Client: Which surface of the target does this minibinder cover?

Consultant: A largely helical face of a Staphylococcus MurR/RpiR family transcriptional regulator, with hydrophobic patches among polar residues. All structures and outcomes here come from computation, not measurement.

Client: The target sequence is: MQIASYVNTHIEECKNMKIQDLAVHTHASNATIHRFTRKLGFDGYSDFKSFLKFENEKKNQLPSDSMEQFKQEIANTFS

The starting binder is: SKEEEIIEQMIDIVNNLKKAIKKEAKNNPEILKKFLKLAFSLGFEVYAKLEKISPEGSKEKKKLKKAIKELEKLIEEVL

The predicted pose of the binder on its target:
């Protein structure tokens, strides 16, 4: 199972999940999960969980307005 | 319709981010990391929207699911 896909579809559970439990759910090792978070640019698994908590809070906002924010973020970073 | 418009906007944003990631994958690790984090954030919005699309077999749901699955595959490929 892909780690990104599992996390994207299970954010409520993952935001407080121990690394060992995520590894079991994704059929990966703790080391594989740790490397995944480091390659994404997080400072370890704890930083990754903080990101998930922040993203989970955002999904309680008005979702239609977030599409314009994504367009702006891509344009700002890309240029 | 309003629903179709939102779904098409999401698909367009997903595809634009895929292009940005492909362009930066070899050339700029710090920009790539920003795009990968943005891709994860977009994924949360896309999966939240997918849960709300009533007909499980609708063309709109299938298109959006395909787009996000391609983005997730690209994330794994560049890591």
């Amino acid at each position: 199972m892909q780690i990104a896909s599992y996390v994207n579809t299970h954010i409520e559970e993952c935001k407080n999940m121990k690394i060992q439990d995520l590894a079991v759910h994704t059929h990966a090792s703790n080391a594989t999960i740790h490397r995944f978070t480091r390659k994404l640019g997080f400072d370890g698994y704890s930083d990754f969980k903080s990101f998930l908590k922040f993203e989970n809070e955002k999904k309680n906002q008005l979702p239609s307005d977030s599409m314009e924010q994504f367009k702006q973020e891509i344009a700002n970073t890309f240029s | 319709s309003k629903e179709e418009e939102i779904i098409e906007q999401m698909i367009d944003i997903v595809n634009n981010l895929k292009k940005a990631i492909k362009k930066e994958a070899k050339n700029n690790p710090e920009i790539l990391k920003k795009f990968l984090k943005l891709a994860f954030s977009l994924g949360f919005e896309v999966y939240a929207k997918l849960e709300k699309i009533s007909p499980e077999g609708s063309k709109e749901k299938k298109k959006l699911k395909k787009a996000i699955k391609e983005l997730e595959k690209l994330i794994e490929e560049v890591l």

Each trial modifies the baseline, the best design so far. Binder K52, in helix 2, has no stable partner. Is K52R better, worse or equivalent?

Consultant: Equivalent, by prediction. Arginine only grazes target P63, and the baseline stays.

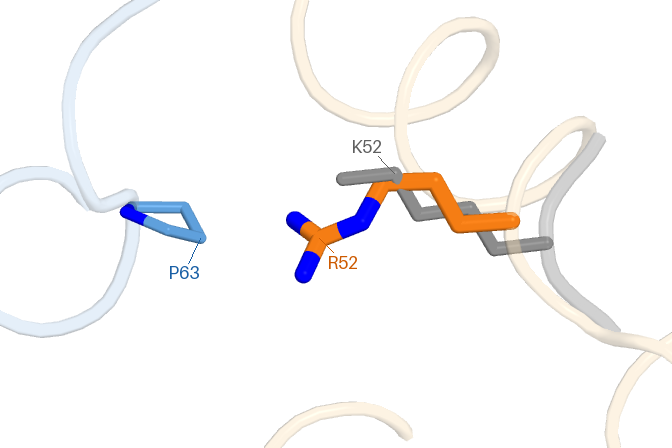
K52R near target P63, with the old side chain gray, the new one orange and target residues blue. Each close-up shows one of several predicted models, with close polar atoms joined by dashes; the text counts only contacts that most of the models share.

Client: Binder E45, in helix 2, lies against target M67 and F70. Does E45H hurt or help?

Consultant: It helps predicted binding greatly and joins the baseline. Histidine meets target K59 and F70, while binder I6 gains target P63 and binder A48 gains target K59. Removing a negative charge from beside hydrophobic residues may explain the gain.

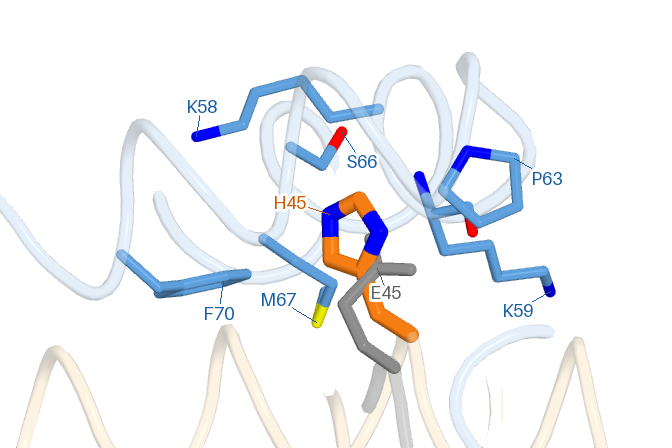
E45H with target K59, M67 and F70.

Client: Binder K49 has no regular partner; E76, in helix 3, touches target Q2 and A4 and hydrogen-bonds to the backbone of I3 and A4. How does the K49N, E76D variant bind?

Consultant: More weakly than the baseline in the model, so it is dropped. N49 reaches target P63, but D76 loses those hydrogen bonds, perhaps because aspartate is shorter.

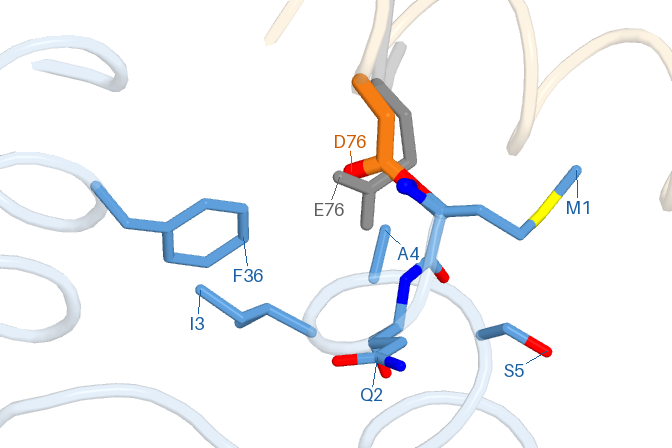
E76D with target Q2, I3 and A4.

Client: Binder I6 and K23, in helix 1, touch target P63 and F78 respectively, and binder L36 meets target L40. How do I6A, K23Y and L36I affect affinity?

Consultant: Predicted affinity falls sharply, and none is kept. I36 still meets target L40, but A6 and Y23 lose their partners, which may loosen helix 1.

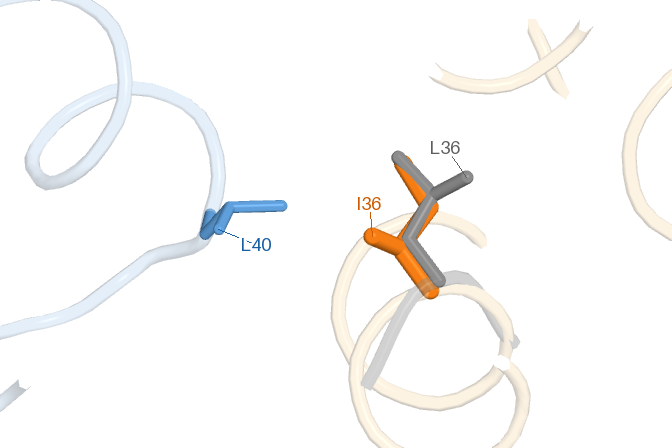
L36I beside target L40.

Client: Binder K23 rests on target F78, and binder I31 on target T77. Do K23E and I31K reduce binding?

Consultant: No, predicted binding holds, and the baseline stands. E23 only brushes target F78, while K31 hydrogen-bonds to that residue's backbone, possibly compensating.

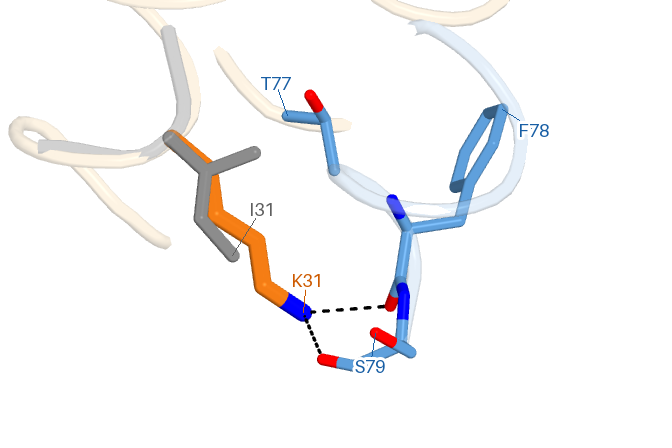
I31K with target T77 and F78.

Client: Binder K37 touches target loop residues G41 and F42, and binder E76 holds the target's N-terminal backbone. Is K37R with E76D better, worse or equivalent?

Consultant: Far worse, by prediction, so both are discarded. R37 keeps target F42 and bonds to target L40's backbone, but D76 loses its hydrogen bonds and binder K23 leaves target F78. Those losses may outweigh the new bond.

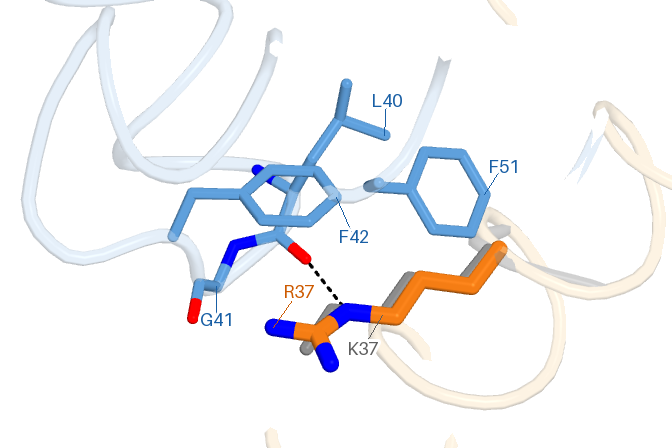
K37R with target L40, G41 and F42.

Client: Does E76D alone, at that same backbone contact, hurt or help?

Consultant: It hurts modelled binding and is not kept. Aspartate touches only target M1, and binder A48 leaves target K59. Glutamate's extra methylene probably makes the backbone easier to reach.

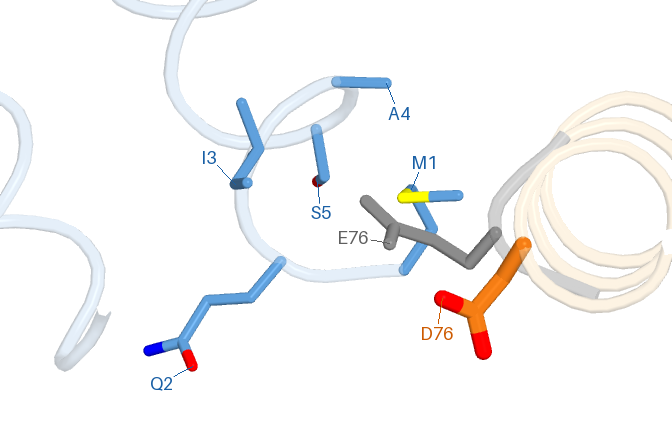
E76D with target M1, I3 and A4.

Client: Binder Y47, in helix 2, covers target N8 and T9. How does Y47V compare?

Consultant: It is expected to bind more weakly, so the baseline stays. Valine just skims target N8; binder F40 loses that residue, although binder F44 gains a backbone hydrogen bond to it. Valine seems too short to span this polar patch.

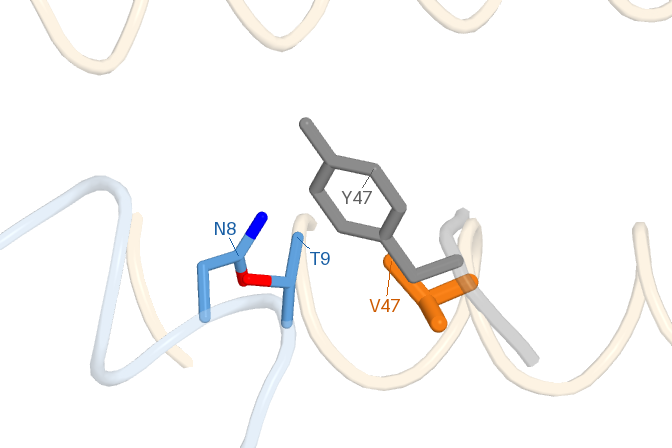
Y47V with target N8 and T9.

Client: In helix 2, binder L38 touches target F70, E73 and I74; binder S41 bonds to target E55 and touches F70; binder Y47 covers target N8 and T9. What do L38I, S41A and Y47R do to affinity?

Consultant: Predicted affinity increases, and all three enter the baseline. I38 and R47 keep the same partners. A41 gives up the hydrogen bond but nestles among target F51, E55 and F70. A methyl group may suit those aromatic neighbours, though no substitution can be credited separately.

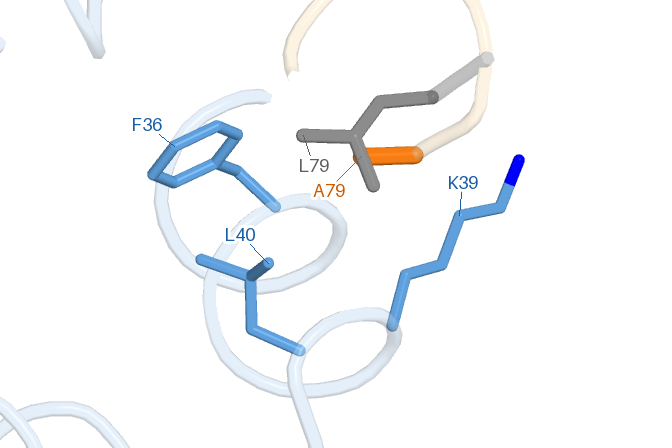
L79A with target F36, K39 and L40.

Client: Does the order matter here? One trial precedes that combination and uses the baseline carrying only E45H.

Consultant: Yes, it has to be compared with that earlier baseline.

Client: There, binder M10 touches target M67, binder A39 has no stable partner, and terminal L79 touches target F36, K39 and L40. Do M10A, A39G and L79A reduce binding?

Consultant: Yes, predicted binding drops steeply, and the set is discarded. A10 still meets target M67, while A79 retains only a backbone bond to target K39. Smaller side chains bury less surface and glycine may weaken helix 2, but the causes are inseparable. L38I, S41A and Y47R follow this trial and are carried forward with E45H.

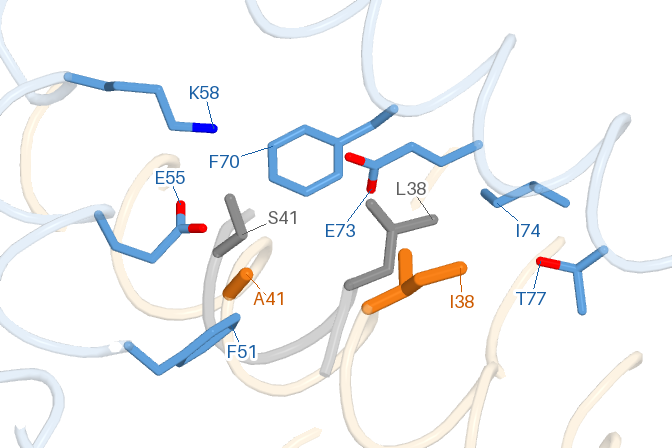
L38I and S41A with target F51, E55, F70 and I74.

Client: Binder Q9, in helix 1, rests on target M67. Is Q9F better, worse or equivalent?

Consultant: Far worse in the prediction, and it is dropped. No reliable bound arrangement emerges, so contacts cannot explain why.

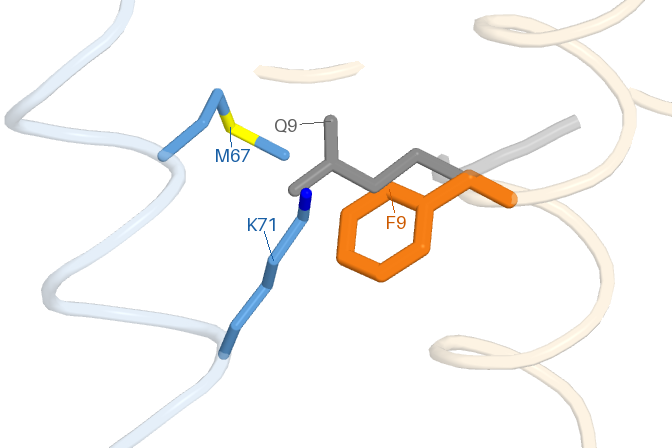
Q9F with target M67 and K71.

Client: Nearby, binder I13 touches target M67 and K71. Does I13V hurt or help?

Consultant: Neither, as modelled, so isoleucine stays. Valine keeps both partners, suggesting that the extra carbon contributes little.

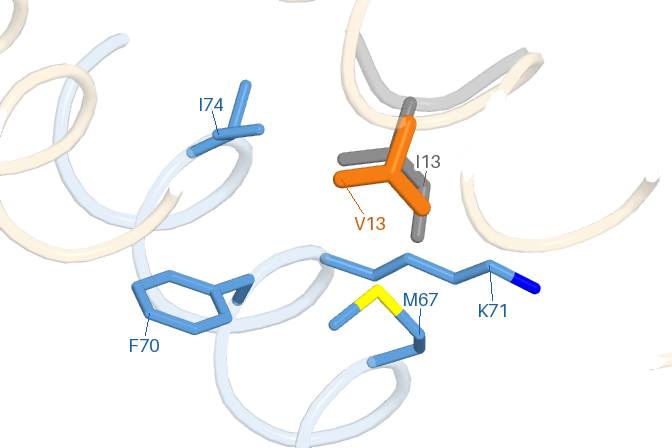
I13V with target M67 and K71.

Client: Binder Q9 meets target M67, binder G43 grazes target N8, and binder E76 bonds to target I3 and A4. How does the Q9E, G43A, E76D variant bind?

Consultant: About as the baseline does, by prediction, so nothing changes. E9 forms a salt bridge with target K71 but approaches negatively charged target E68, effects that may cancel. A43 still grazes target N8. Here D76 keeps the backbone bonds, which may be why it is tolerated.

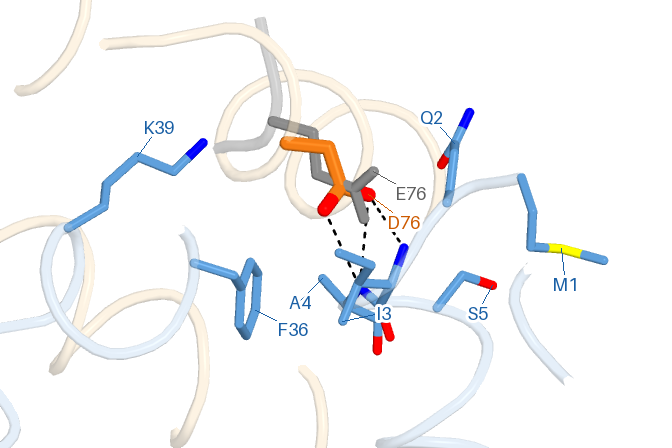
E76D with target I3, A4 and K39.

Client: Binder I6 touches target P63 and S64, binder I13 target M67 and K71, and binder A41 target F51, E55 and F70. How do I6N, I13S and A41V affect affinity?

Consultant: Computed affinity decreases greatly, and none is kept. N6 disengages, S13 scarcely reaches target M67, and V41 loses target E55. Polar replacements probably weaken helix 1's hydrophobic face, though valine's bulk could contribute.

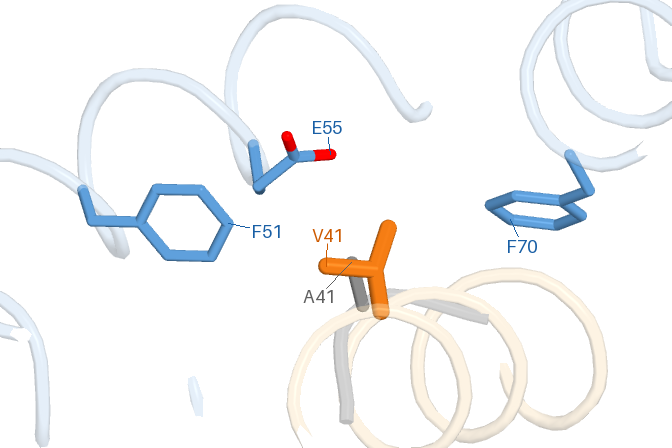
A41V with target F51, E55 and F70.

Client: Binder R47 spans target N8 and T9. Does R47Q reduce binding?

Consultant: Yes, severely in the model, so arginine stays. Glutamine keeps only target T9, and binder F40 loses its contact and backbone bond with target N8. As with valine, insufficient reach is a plausible reason.

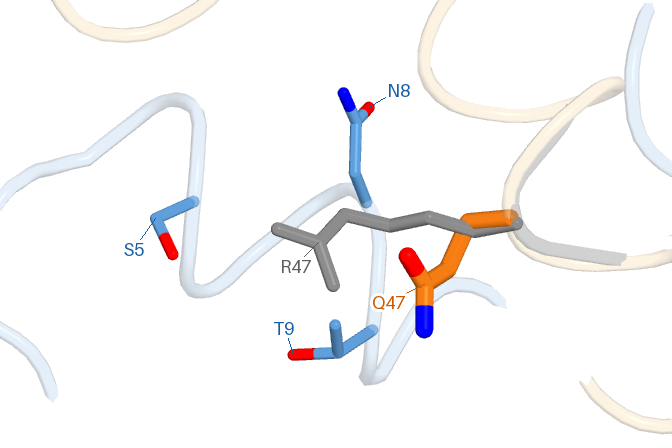
R47Q with target S5, N8 and T9.

Client: Binder F40 sits among target A4, V7, N8, F36, F48, F51 and L52. Binder L79 touches target F36 and K39, with backbone bonds to R35 and K39. Is F40L with L79A better, worse or equivalent?

Consultant: Better, by prediction, and both join the baseline. Binder L40 contacts target A4, L40 and F51 and keeps the backbone bond to N8. A79 touches target K39, while binder I75 gains target F36 and binder L36 gains target K39. Smaller side chains may let neighbours settle closer, but neither substitution is isolated.

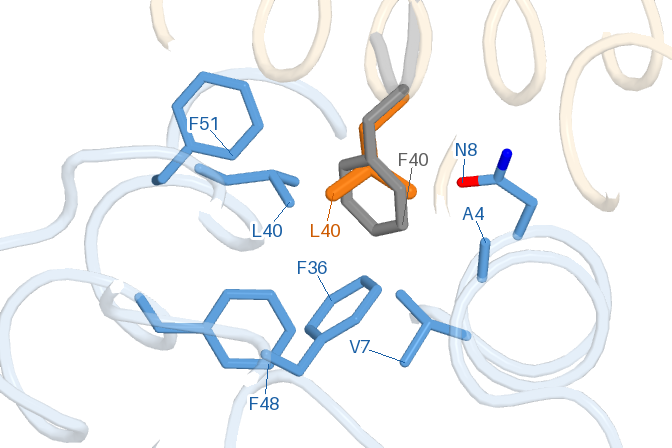
F40L with target A4, N8, L40 and F51.

Client: Binder Q9 touches target M67; binder F44 lies among target N8, I11, E55, N56 and K59; binder E76 bonds to target I3, A4 and K39. Do Q9E, F44Y and E76D hurt or help?

Consultant: They hurt predicted binding badly and are dropped. E9 pairs with target K71 and D76 still bonds to target I3 and A4, but Y44 merely brushes target N8. Since Q9E and E76D are tolerated in another combination, a poorly accommodated tyrosine hydroxyl is the likely, though unproven, cause.

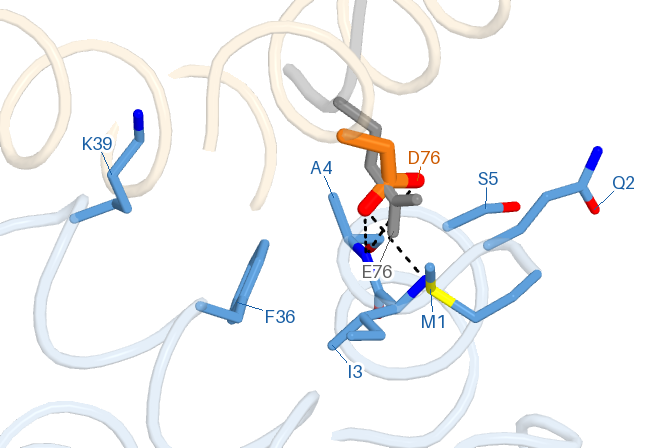
E76D with target Q2, I3 and A4.

Client: Which design comes out best?

Consultant: The one carrying L38I, F40L, S41A, E45H, Y47R and L79A, predicted to bind far better than the start, with a confidently modelled interface.

Its sequence is: SKEEEIIEQMIDIVNNLKKAIKKEAKNNPEILKKFLKIALALGFHVRAKLEKISPEGSKEKKKLKKAIKELEKLIEEVA

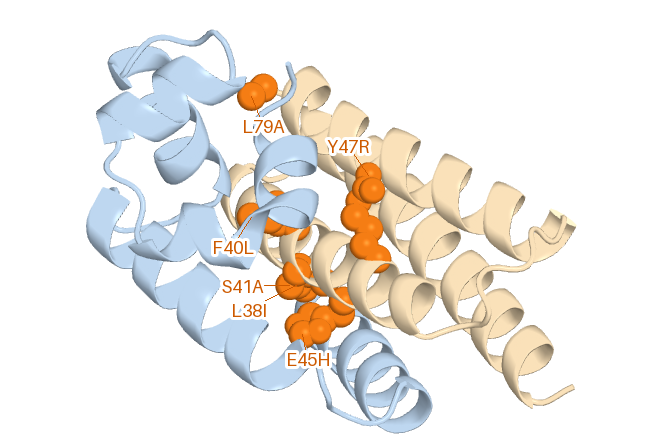
The final complex, with the target pale blue, the binder pale orange and side chains that differ from the start as orange spheres.

Client: What does this target want from a binder?

Consultant: The predictions favor a hydrophobic helix 2, with binder F35, I38, L40, A41, L42 and F44 covering the surface around target I11, F51, F70 and I74. They prefer histidine to glutamate at binder position 45, and a long side chain at 47, arginine or tyrosine, across target N8 and T9. On helix 1, they favor nonpolar residues at 6 and 13 against target P63 and M67. On helix 3, glutamate at 76 reaches the target's N-terminal backbone more dependably than aspartate.

They argue against phenylalanine at binder position 9 and valine or glutamine at 47. Less certainly, because the evidence comes from combined substitutions, they disfavor tyrosine at 44, glycine at 39 and small polar residues at 6 and 13.